The target is an archaeal AB hydrolase-1 domain-containing protein: MASINSFDNTKIHYVSHKSIKDTIIFVHGWPHNHTVWNREIKHFSGKGWGIIALDLRGHGMSGKPATKSAYKMENFARDIKELIVKNKVKNPILVGHSFGGMVLLKFEELFP

The starting antibody Fv, numbered sequentially along each chain: VH: EVKLDETGGGLVQPGRPMKLSCVASGFTISDDYINWVRQSPEKGLEWVAQILIKKFKYETYYSDSVKGRFTISRDDSKSSVYLQMNNLRAEDMGIYYCTSDNMYSEYWGQGTLVTVSA VL: DVVMTQTPLSLPVSLGDQASISCRSSQSLLDDDIDGDLHWYLQKPGQSPKLLIYKVSNRFSGVPDRFSGSGSGTDFTLKISRVEAEDLGVYFCSQDDQYSYTFGGGTKLEIK

Predicted starting complex, target first:
């Protein structure tokens, strides 16, 4: 269990498993949290993969800022960057579902 | 063998500039987050600066004590990281280490001595 | 800024003794029940610091099991169950804050 304070001080909750293999970052969709990935987390961590699965801002155990501007797509994407830098992830494998897929598309747009 | 080799230290007068270099061998530096850390008898270990990877546009971060005076940079094609130090002060004196960090490993160089004396 | 305070500054021991080194941060390093970003380093004379313990309690590769780390919040401890001659030197704690690091002032482990 882990958290960071993101670029705007919003708390981002996540689970992680460190490994010598590359890290898979799982991004859930609305209105869920990281637990939608529990079967994948167990499977890939059991095979020695690195794992990060976050609760998006406004979801799960992550901070829920009250202002509408805190939920711009860019802010979701910047949270992914903060996790990568915090955990010093090399060559992340990005997996998203529904809204989480849109977050990852924005992430790749901002950080090609 | 994994190595980080710092060079460029020496004696410098207050107010003058100095440039440090750090050359990596035995691993691919381009995927690593690089820091400069300095050590002095008075202040112990102090973090100085960090530079991110290319994906994150080589963004840089500095301690308040050096912000505006020091510039960290990297050239991944030469496996090198640099610290340009301007307007050096007596409190900048110490051994400067470059460090390379990723999720699997942490490497420190042997350090290069910077002496600031009138 | 986070300040890391180590005690004692000097710890004289006999070989075979248990040693305990404390590190206290000015701000909590944990949020909820998550891993801290507190690390321990050993610097032997004439050498650069080397990582010993990461994220409070995890031994780095090649570190003997006589080293253990513990703590939470603002208070952290490094223990050496049986001090050996190669354990002598200066121990530093550090805090990893996403884009920056803060180090403790050091504890010298020496023969009494």
């Amino acid at each position: 269990m882990a958290s960071i304070n993101s670029f705007d001080n919003t708390k981002i909750h996540y689970v992680s498993h460190k490994s010598i293999k590359d890290t898979i970052i799982f991004v859930h969709g609305w209105p869920h949290n990281h637990t939608v990935w529990n079967r994948e987390i167990k499977h890939f961590s059991g095979k020695g993969w690195g794992i990060i699965a976050l609760d998006l801002r406004g979801h799960g155990m992550s901070g829920k800022p009250a202002t509408k501007s805190a939920y711009k797509m860019e802010n979701f994407a910047r949270d992914i960057k903060e996790l990568i830098v915090k955990n010093k992830v090399k060559n992340p494998i990005l997996v998203g579902h529904s809204f989480g897929g849109m977050v990852l598309l924005k992430f790749e747009e901002l950080f090609p | 063998e994994v190595k980080l080799d710092e060079t460029g230290g020496g004696l410098v007068q207050p107010g003058r500039p100095m440039k440090l270099s750090c050359v990596a061998s035995g691993f691919t530096i381009s995927d690593d987050y690089i820091n400069w850390v300095r050590q002095s008898p008075e202040k112990g270990l102090e973090w100085v600066a960090q530079i991110l990877i290319k994906k994150f546009k080589y963004e840089t971060y500095y301690s308040d004590s050096v912000k505006g005076r020091f510039t960290i940079s990297r050239d991944d094609s030469k496996s090198s990281v640099y610290l340009q130090m301007n307007n050096l002060r007596a409190e900048d004196m110490g051994i400067y280490y470059c460090t390379s960090d990723n999720m699997y490993s942490e490497y420190w160089g042997q350090g290069t001595l910077v002496t600031v004396s009138a | 800024d986070v300040v890391m305070t180590q005690t004692p500054l000097s710890l004289p021991v006999s070989l075979g003794d248990q040693a305990s080194i404390s590190c206290r941060s000015s701000q909590s390093l944990l949020d909820d029940d998550i891993d801290g970003d507190l690390h321990w380093y050993l610097q032997k004379p004439g050498q650069s610091p080397k990582l010993l313990i990461y994220k409070v309690s995890n031994r780095f590769s090649g570190v003997p099991d006589r080293f253990s780390g513990s703590g939470s919040g603002t208070d952290f401890t490094l223990k050496i169950s049986r001090v050996e001659a190669e354990d002598l030197g200066v121990y530093f704690c550090s805090q990893d804050d996403q884009y920056s690091y803060t180090f403790g002032g050091g504890t010298k482990l020496e023969i009494k």

None of these binders has been made or assayed, so every structure and binding effect is a prediction.

Step 1 is heavy N102L, in CDR-H3, where the asparagine only grazes target K88. In this model, the mutation appears to leave the antibody about as good at binding as before, and the starting design remains the incumbent. The leucine rests against target K90, but this nonpolar contact seems to add little.

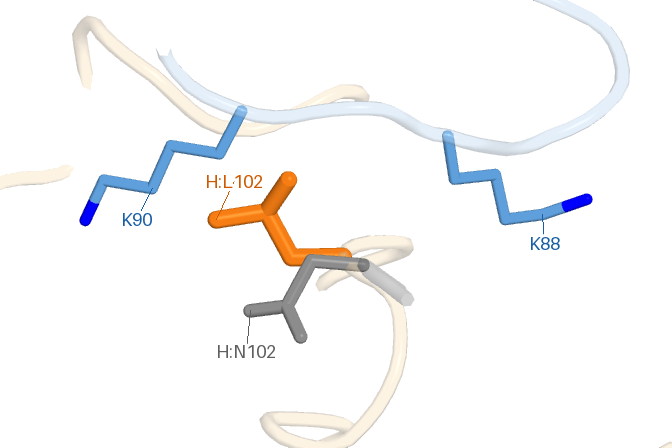
Heavy N102L beside target K88 and K90, with the old side chain in gray, the new one in orange and target residues in blue. Here and below, any dashes link polar atoms that lie close in one sampled model; the description keeps to bonds found in a majority of the models.

Step 2 is heavy L52R, in CDR-H2, where the leucine lies against V85 on a target helix. The predicted verdict is an impaired binder, so the leucine stays. Arginine still reaches V85, but light Y99 loses its packing against target E82 and V85. The longer, charged side chain probably disturbs the fit around that valine.

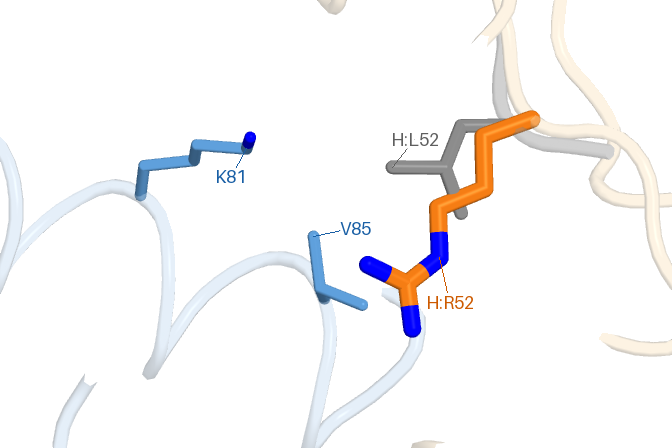
Heavy L52R with target K81 and V85.

Step 3 is light Q98I, in CDR-L3. The glutamine hydrogen-bonds to target E82 and leans on target K86. The variant's affinity is estimated to be higher than the incumbent's, and the mutation is carried forward. Isoleucine gives up the hydrogen bond and nestles among target I4, E82, V85 and K86. Covering two aliphatic residues and the carbon stems of two charged ones is likely worth more than the polar bond.

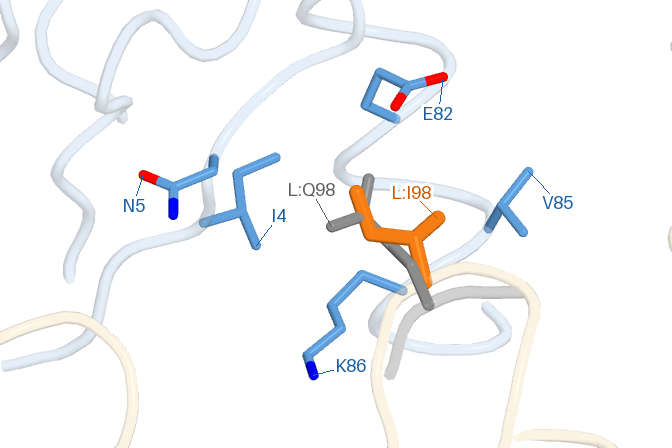
Light Q98I with target I4, N5, E82, V85 and K86.

Step 4 is light D37G, at a CDR-L1 aspartate that forms a salt bridge with target K86. The model suggests that this leaves the antibody far worse at binding, and the aspartate stays. Glycine hardly reaches K86, and light K55 now sits near the like charge of target K18. The missing salt bridge is the likeliest cause, perhaps compounded by that repulsion.

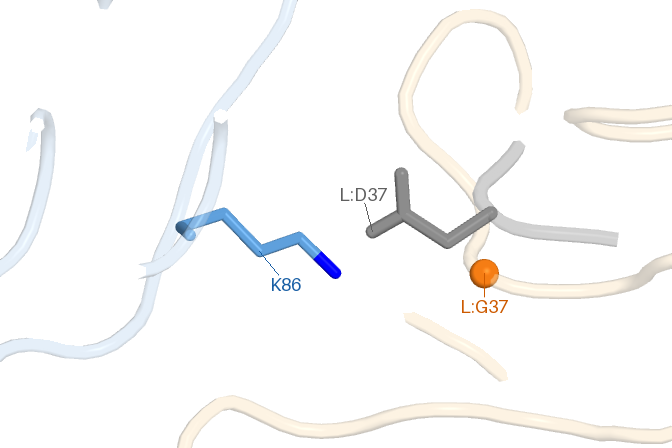
Light D37G with target K86.

Step 5 is heavy F56Q, in CDR-H2. The phenyl ring sits in a largely hydrophobic patch made of target K81, I84, V85, F107 and F111. The computed verdict is a severely impaired binder, and the incumbent stands. The variant cannot be placed reliably on the target, so its contacts are unknown. A polar amide is presumably a poor substitute for a ring among aliphatic and aromatic neighbors.

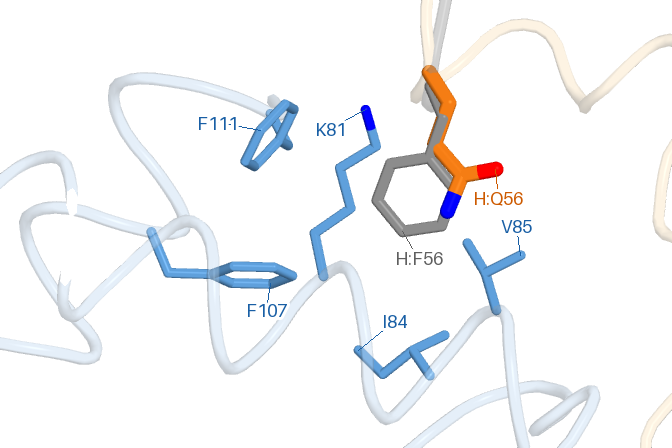
Heavy F56Q, laid onto the earlier design's pose, with target K81, I84, V85, F107 and F111.

Step 6 is light Y99K, in CDR-L3, where the tyrosine hydrogen-bonds to target E82 and packs against both it and target V85. Estimated affinity falls far below the incumbent's, so the mutation is dropped. The lysine merely brushes target F7. Target K88 gains salt bridges to heavy D101 and light D96 while losing a hydrogen bond to light Y101. The new charge pairs apparently cannot replace the tyrosine's hold on the helix.

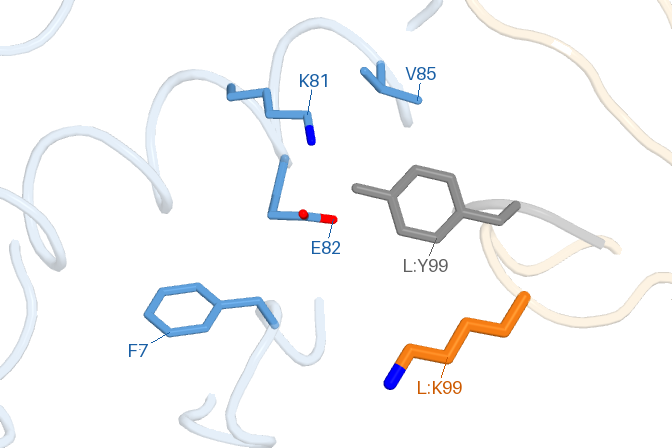
Light Y99K with target F7, K81, E82 and V85.

Step 7 is heavy E59V + light Y54S. The CDR-H2 glutamate forms a salt bridge with target K81, and the framework tyrosine lies against target K18. As modelled, the pair leaves the antibody much worse at binding, and neither mutation is kept. Neither new residue holds a lasting contact. Light I98 loses target I4, and light Y99 its packing on target E82 and V85, although heavy D101 gains a salt bridge to target K88. This step alone cannot divide the blame.

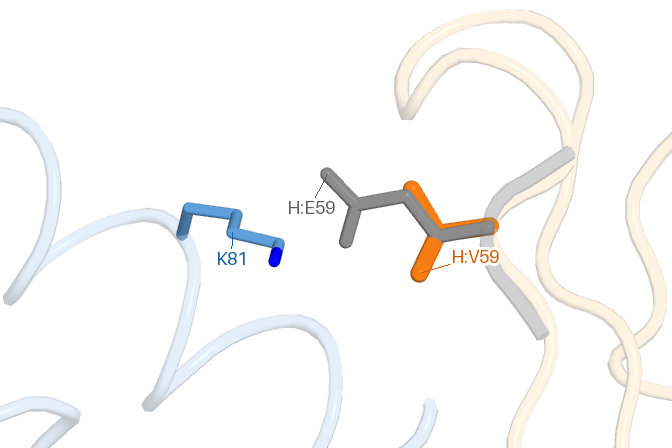
Heavy E59V with target K81.

Step 8 is heavy L52F, again at the leucine that touches target V85. The verdict, as predicted by the model, is a badly impaired binder, and the leucine is retained. Phenylalanine still meets V85, and light I34 picks up target S3. However, light D96 loses its backbone hydrogen bond to target K86, light I98 leaves target I4, and light Y99 leaves V85. As with arginine, extra bulk here seems to dislodge CDR-L3.

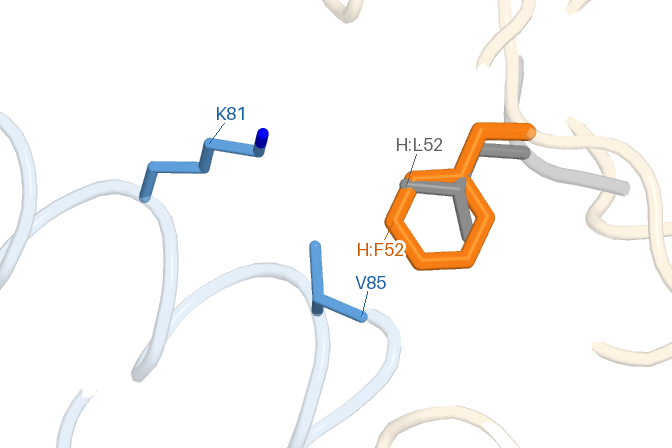
Heavy L52F with target K81 and V85.

Step 9 is heavy Y33W + heavy F56E. The CDR-H1 tyrosine rests on target V85 and K88, while the phenylalanine occupies the hydrophobic patch. Affinity is estimated to be far lower than the incumbent's, and both mutations are discarded. No dependable bound arrangement emerges. A carboxylate in the patch could account for this, given step 5, so the effect of the tryptophan remains unknown.

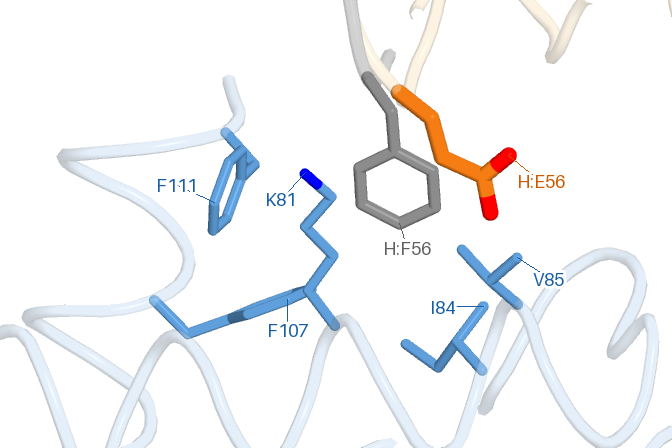
Heavy F56E, laid onto the earlier design's pose, with target K81, I84, V85, F107 and F111.

Step 10 is heavy F56G, at the same ring, which spans from target K81, I84 and V85 to F107 and F111. In this model, glycine appears to make binding far worse, and the incumbent is unchanged. The variant's position on the target is again uncertain. Since glycine adds no polar side chain, the loss of the ring's packing is the likely problem common to these replacements.

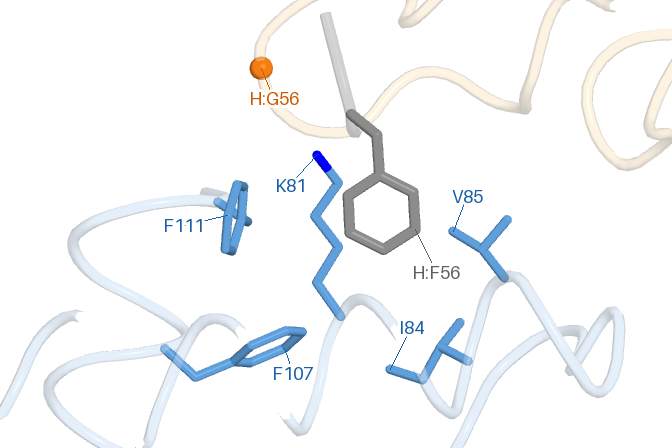
Heavy F56G, laid onto the earlier design's pose, with target K81, I84, V85, F107 and F111.

Step 11 is light K55R, in CDR-L2, where the lysine makes only glancing contact with target N87. The predicted verdict is a roughly equivalent binder, so the lysine stays. Arginine hydrogen-bonds to target S16 and N87 but also brings its positive charge near target K18. The two effects may cancel.

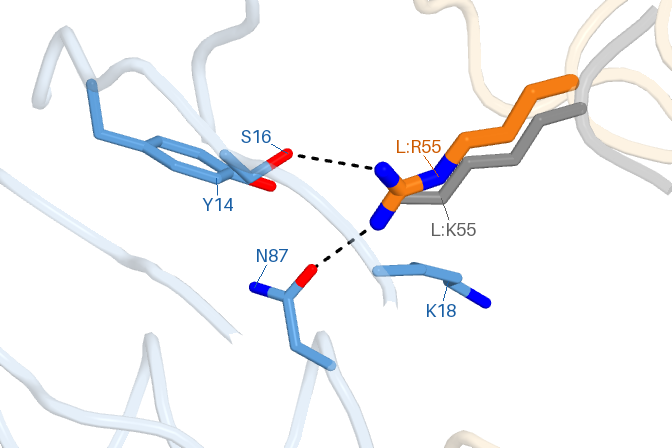
Light K55R with target Y14, S16, K18 and N87.

Step 12 is heavy I34M + light I34S. The heavy isoleucine, in CDR-H1, has no persistent target contact, while the light one, in CDR-L1, lies against target M1. The variant's affinity is estimated to exceed the incumbent's, and both mutations are carried forward. The methionine also stays off the target, the serine skims target M1, A2 and S3, and heavy Y104 loses its packing on target I20. These contacts do not explain the gain, and neither mutation can be credited alone.

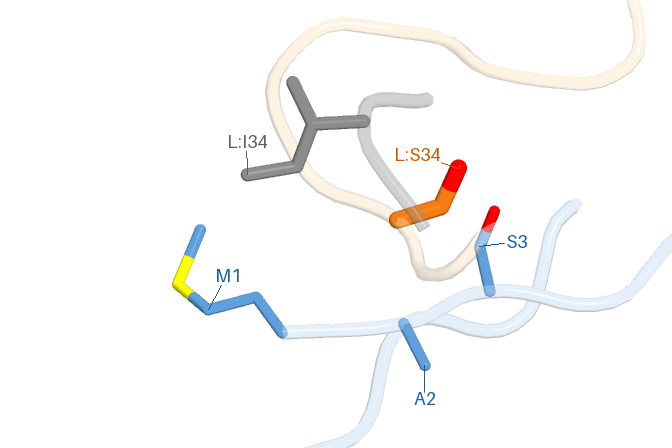
Light I34S, with the old binder laid onto the new pose, beside target M1, A2 and S3.

Step 13 is light D35E, in CDR-L1. This aspartate has a main-chain hydrogen bond to target M1 in the starting design, but no stable contact in the incumbent. Modelled binding appears no better or worse, and the aspartate stays. Glutamate finds no regular partner either, which probably explains why its extra length matters so little.

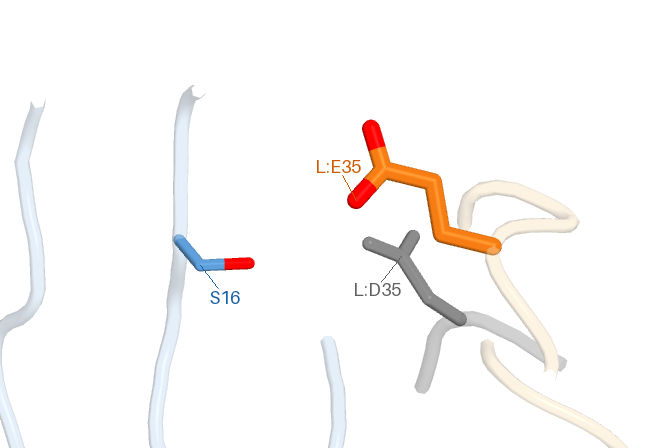
Light D35E, with the old binder laid onto the new pose, beside target S16.

Step 14 is heavy F56G + light D96N. The phenylalanine fills the hydrophobic patch, and the CDR-L3 aspartate holds target K86 through a salt bridge and a backbone hydrogen bond. The computed verdict is a greatly impaired binder, and neither mutation is adopted. There is no trustworthy pose to inspect. Heavy F56G is already very damaging by itself in the model, so this says little about the asparagine.

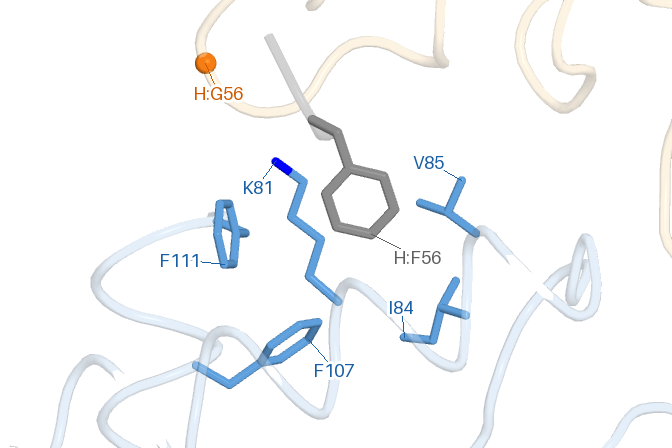
Heavy F56G in the double mutant, laid onto the earlier design's pose, with target K81, I84, V85, F107 and F111.

Step 15 is light D35V, at the CDR-L1 aspartate that currently lacks a target partner. Estimated affinity is close to the incumbent's, and the mutation is not taken up. The valine's backbone hydrogen-bonds to the backbone of target M1. That bond needs no particular side chain and seems to bring little net benefit.

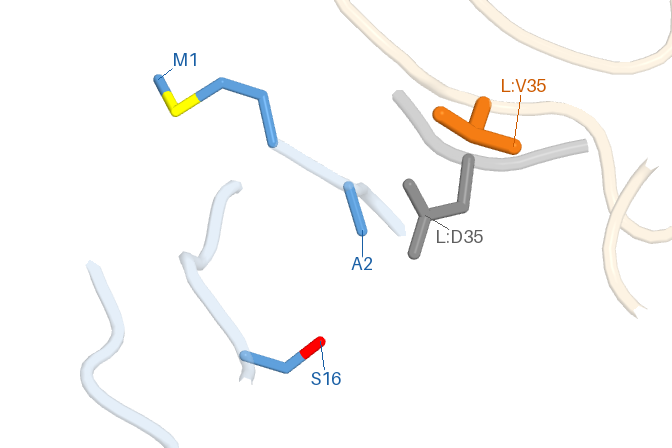
Light D35V with target M1, A2 and S16.

Step 16 is heavy E59L, at the glutamate paired with target K81. In the model, this leaves the antibody far worse at binding, so the glutamate is kept. Leucine scarcely meets K81, while light I98 loses its packing on target V85 and light Y99 its packing on target E82. The salt bridge may help seat the whole helix against the antibody. Its loss could also be enough to explain step 7.

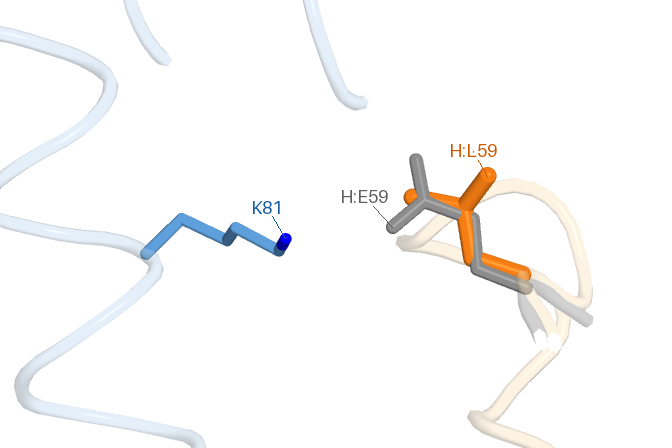
Heavy E59L with target K81.

Step 17 is heavy M103E, in CDR-H3. The methionine packs against target K18, K88 and V89, and its backbone hydrogen-bonds to K18 and to the main chain of K88. The predicted verdict is an improved binder, which becomes the incumbent. Glutamate keeps both backbone bonds and the V89 contact, and adds hydrogen bonds to target T23 and the backbone of target K90. Heavy Y104 also gains hydrogen bonds to the side chain and backbone of target D22. This polar network likely outweighs the lost packing and the cost of bringing a negative charge near D22.

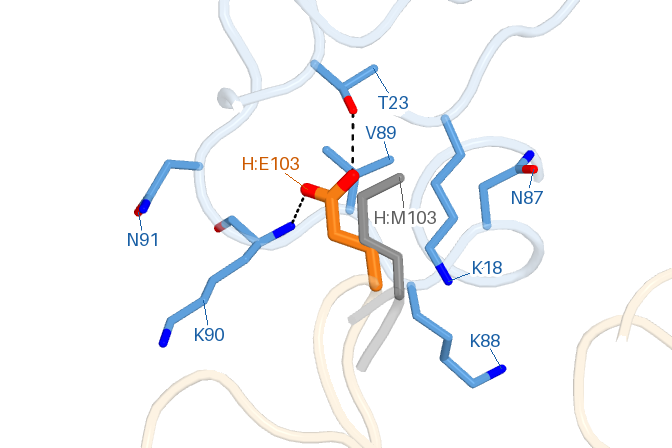
Heavy M103E with target K18, T23, N87, K88, V89, K90 and N91.

The best design overall carries heavy I34M + heavy M103E + light I34S + light Q98I. It is predicted to bind far better than the start, and its interface is modelled with confidence.

Its sequence: VH: EVKLDETGGGLVQPGRPMKLSCVASGFTISDDYMNWVRQSPEKGLEWVAQILIKKFKYETYYSDSVKGRFTISRDDSKSSVYLQMNNLRAEDMGIYYCTSDNEYSEYWGQGTLVTVSA VL: DVVMTQTPLSLPVSLGDQASISCRSSQSLLDDDSDGDLHWYLQKPGQSPKLLIYKVSNRFSGVPDRFSGSGSGTDFTLKISRVEAEDLGVYFCSQDDIYSYTFGGGTKLEIK

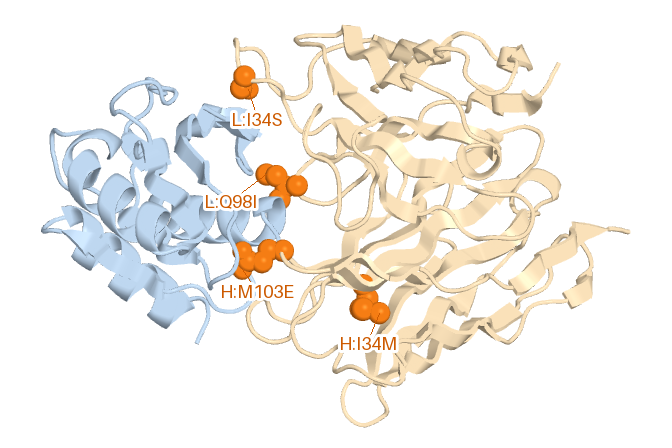
The whole final complex, with the target in pale blue, the binder in pale orange and the side chains that differ from the start as orange spheres.

The predictions favor a binder that covers the target helix around V85 with closely fitted hydrophobic side chains. Heavy F56 supplies a ring for the patch extending to target F107 and F111, and every variant lacking it loses a reliable pose. Heavy position 52 does better with leucine than with either larger residue tried. Light position 98 prefers isoleucine to glutamine, and light Y99 combines ring packing with a hydrogen bond to target E82. Heavy Y33 also touches this surface, though no step changes it alone.

Around that core, the predictions favor acidic residues facing the target's lysines: heavy E59 for target K81, and light D37 for target K86, which light D96 also engages. At heavy position 103 they favor a glutamate that can hydrogen-bond to target T23 and the backbone of the target's K90 loop. Heavy M34 and light S34 are supported only as a pair. Heavy 102, light 35 and light 55 tolerate the replacements tried without a clear gain, even where new contacts appear.

The changes to avoid, by these predictions, are removing the rings at heavy 56 or light 99, adding bulk at heavy 52, and giving up the salt bridges at heavy 59 or light 37.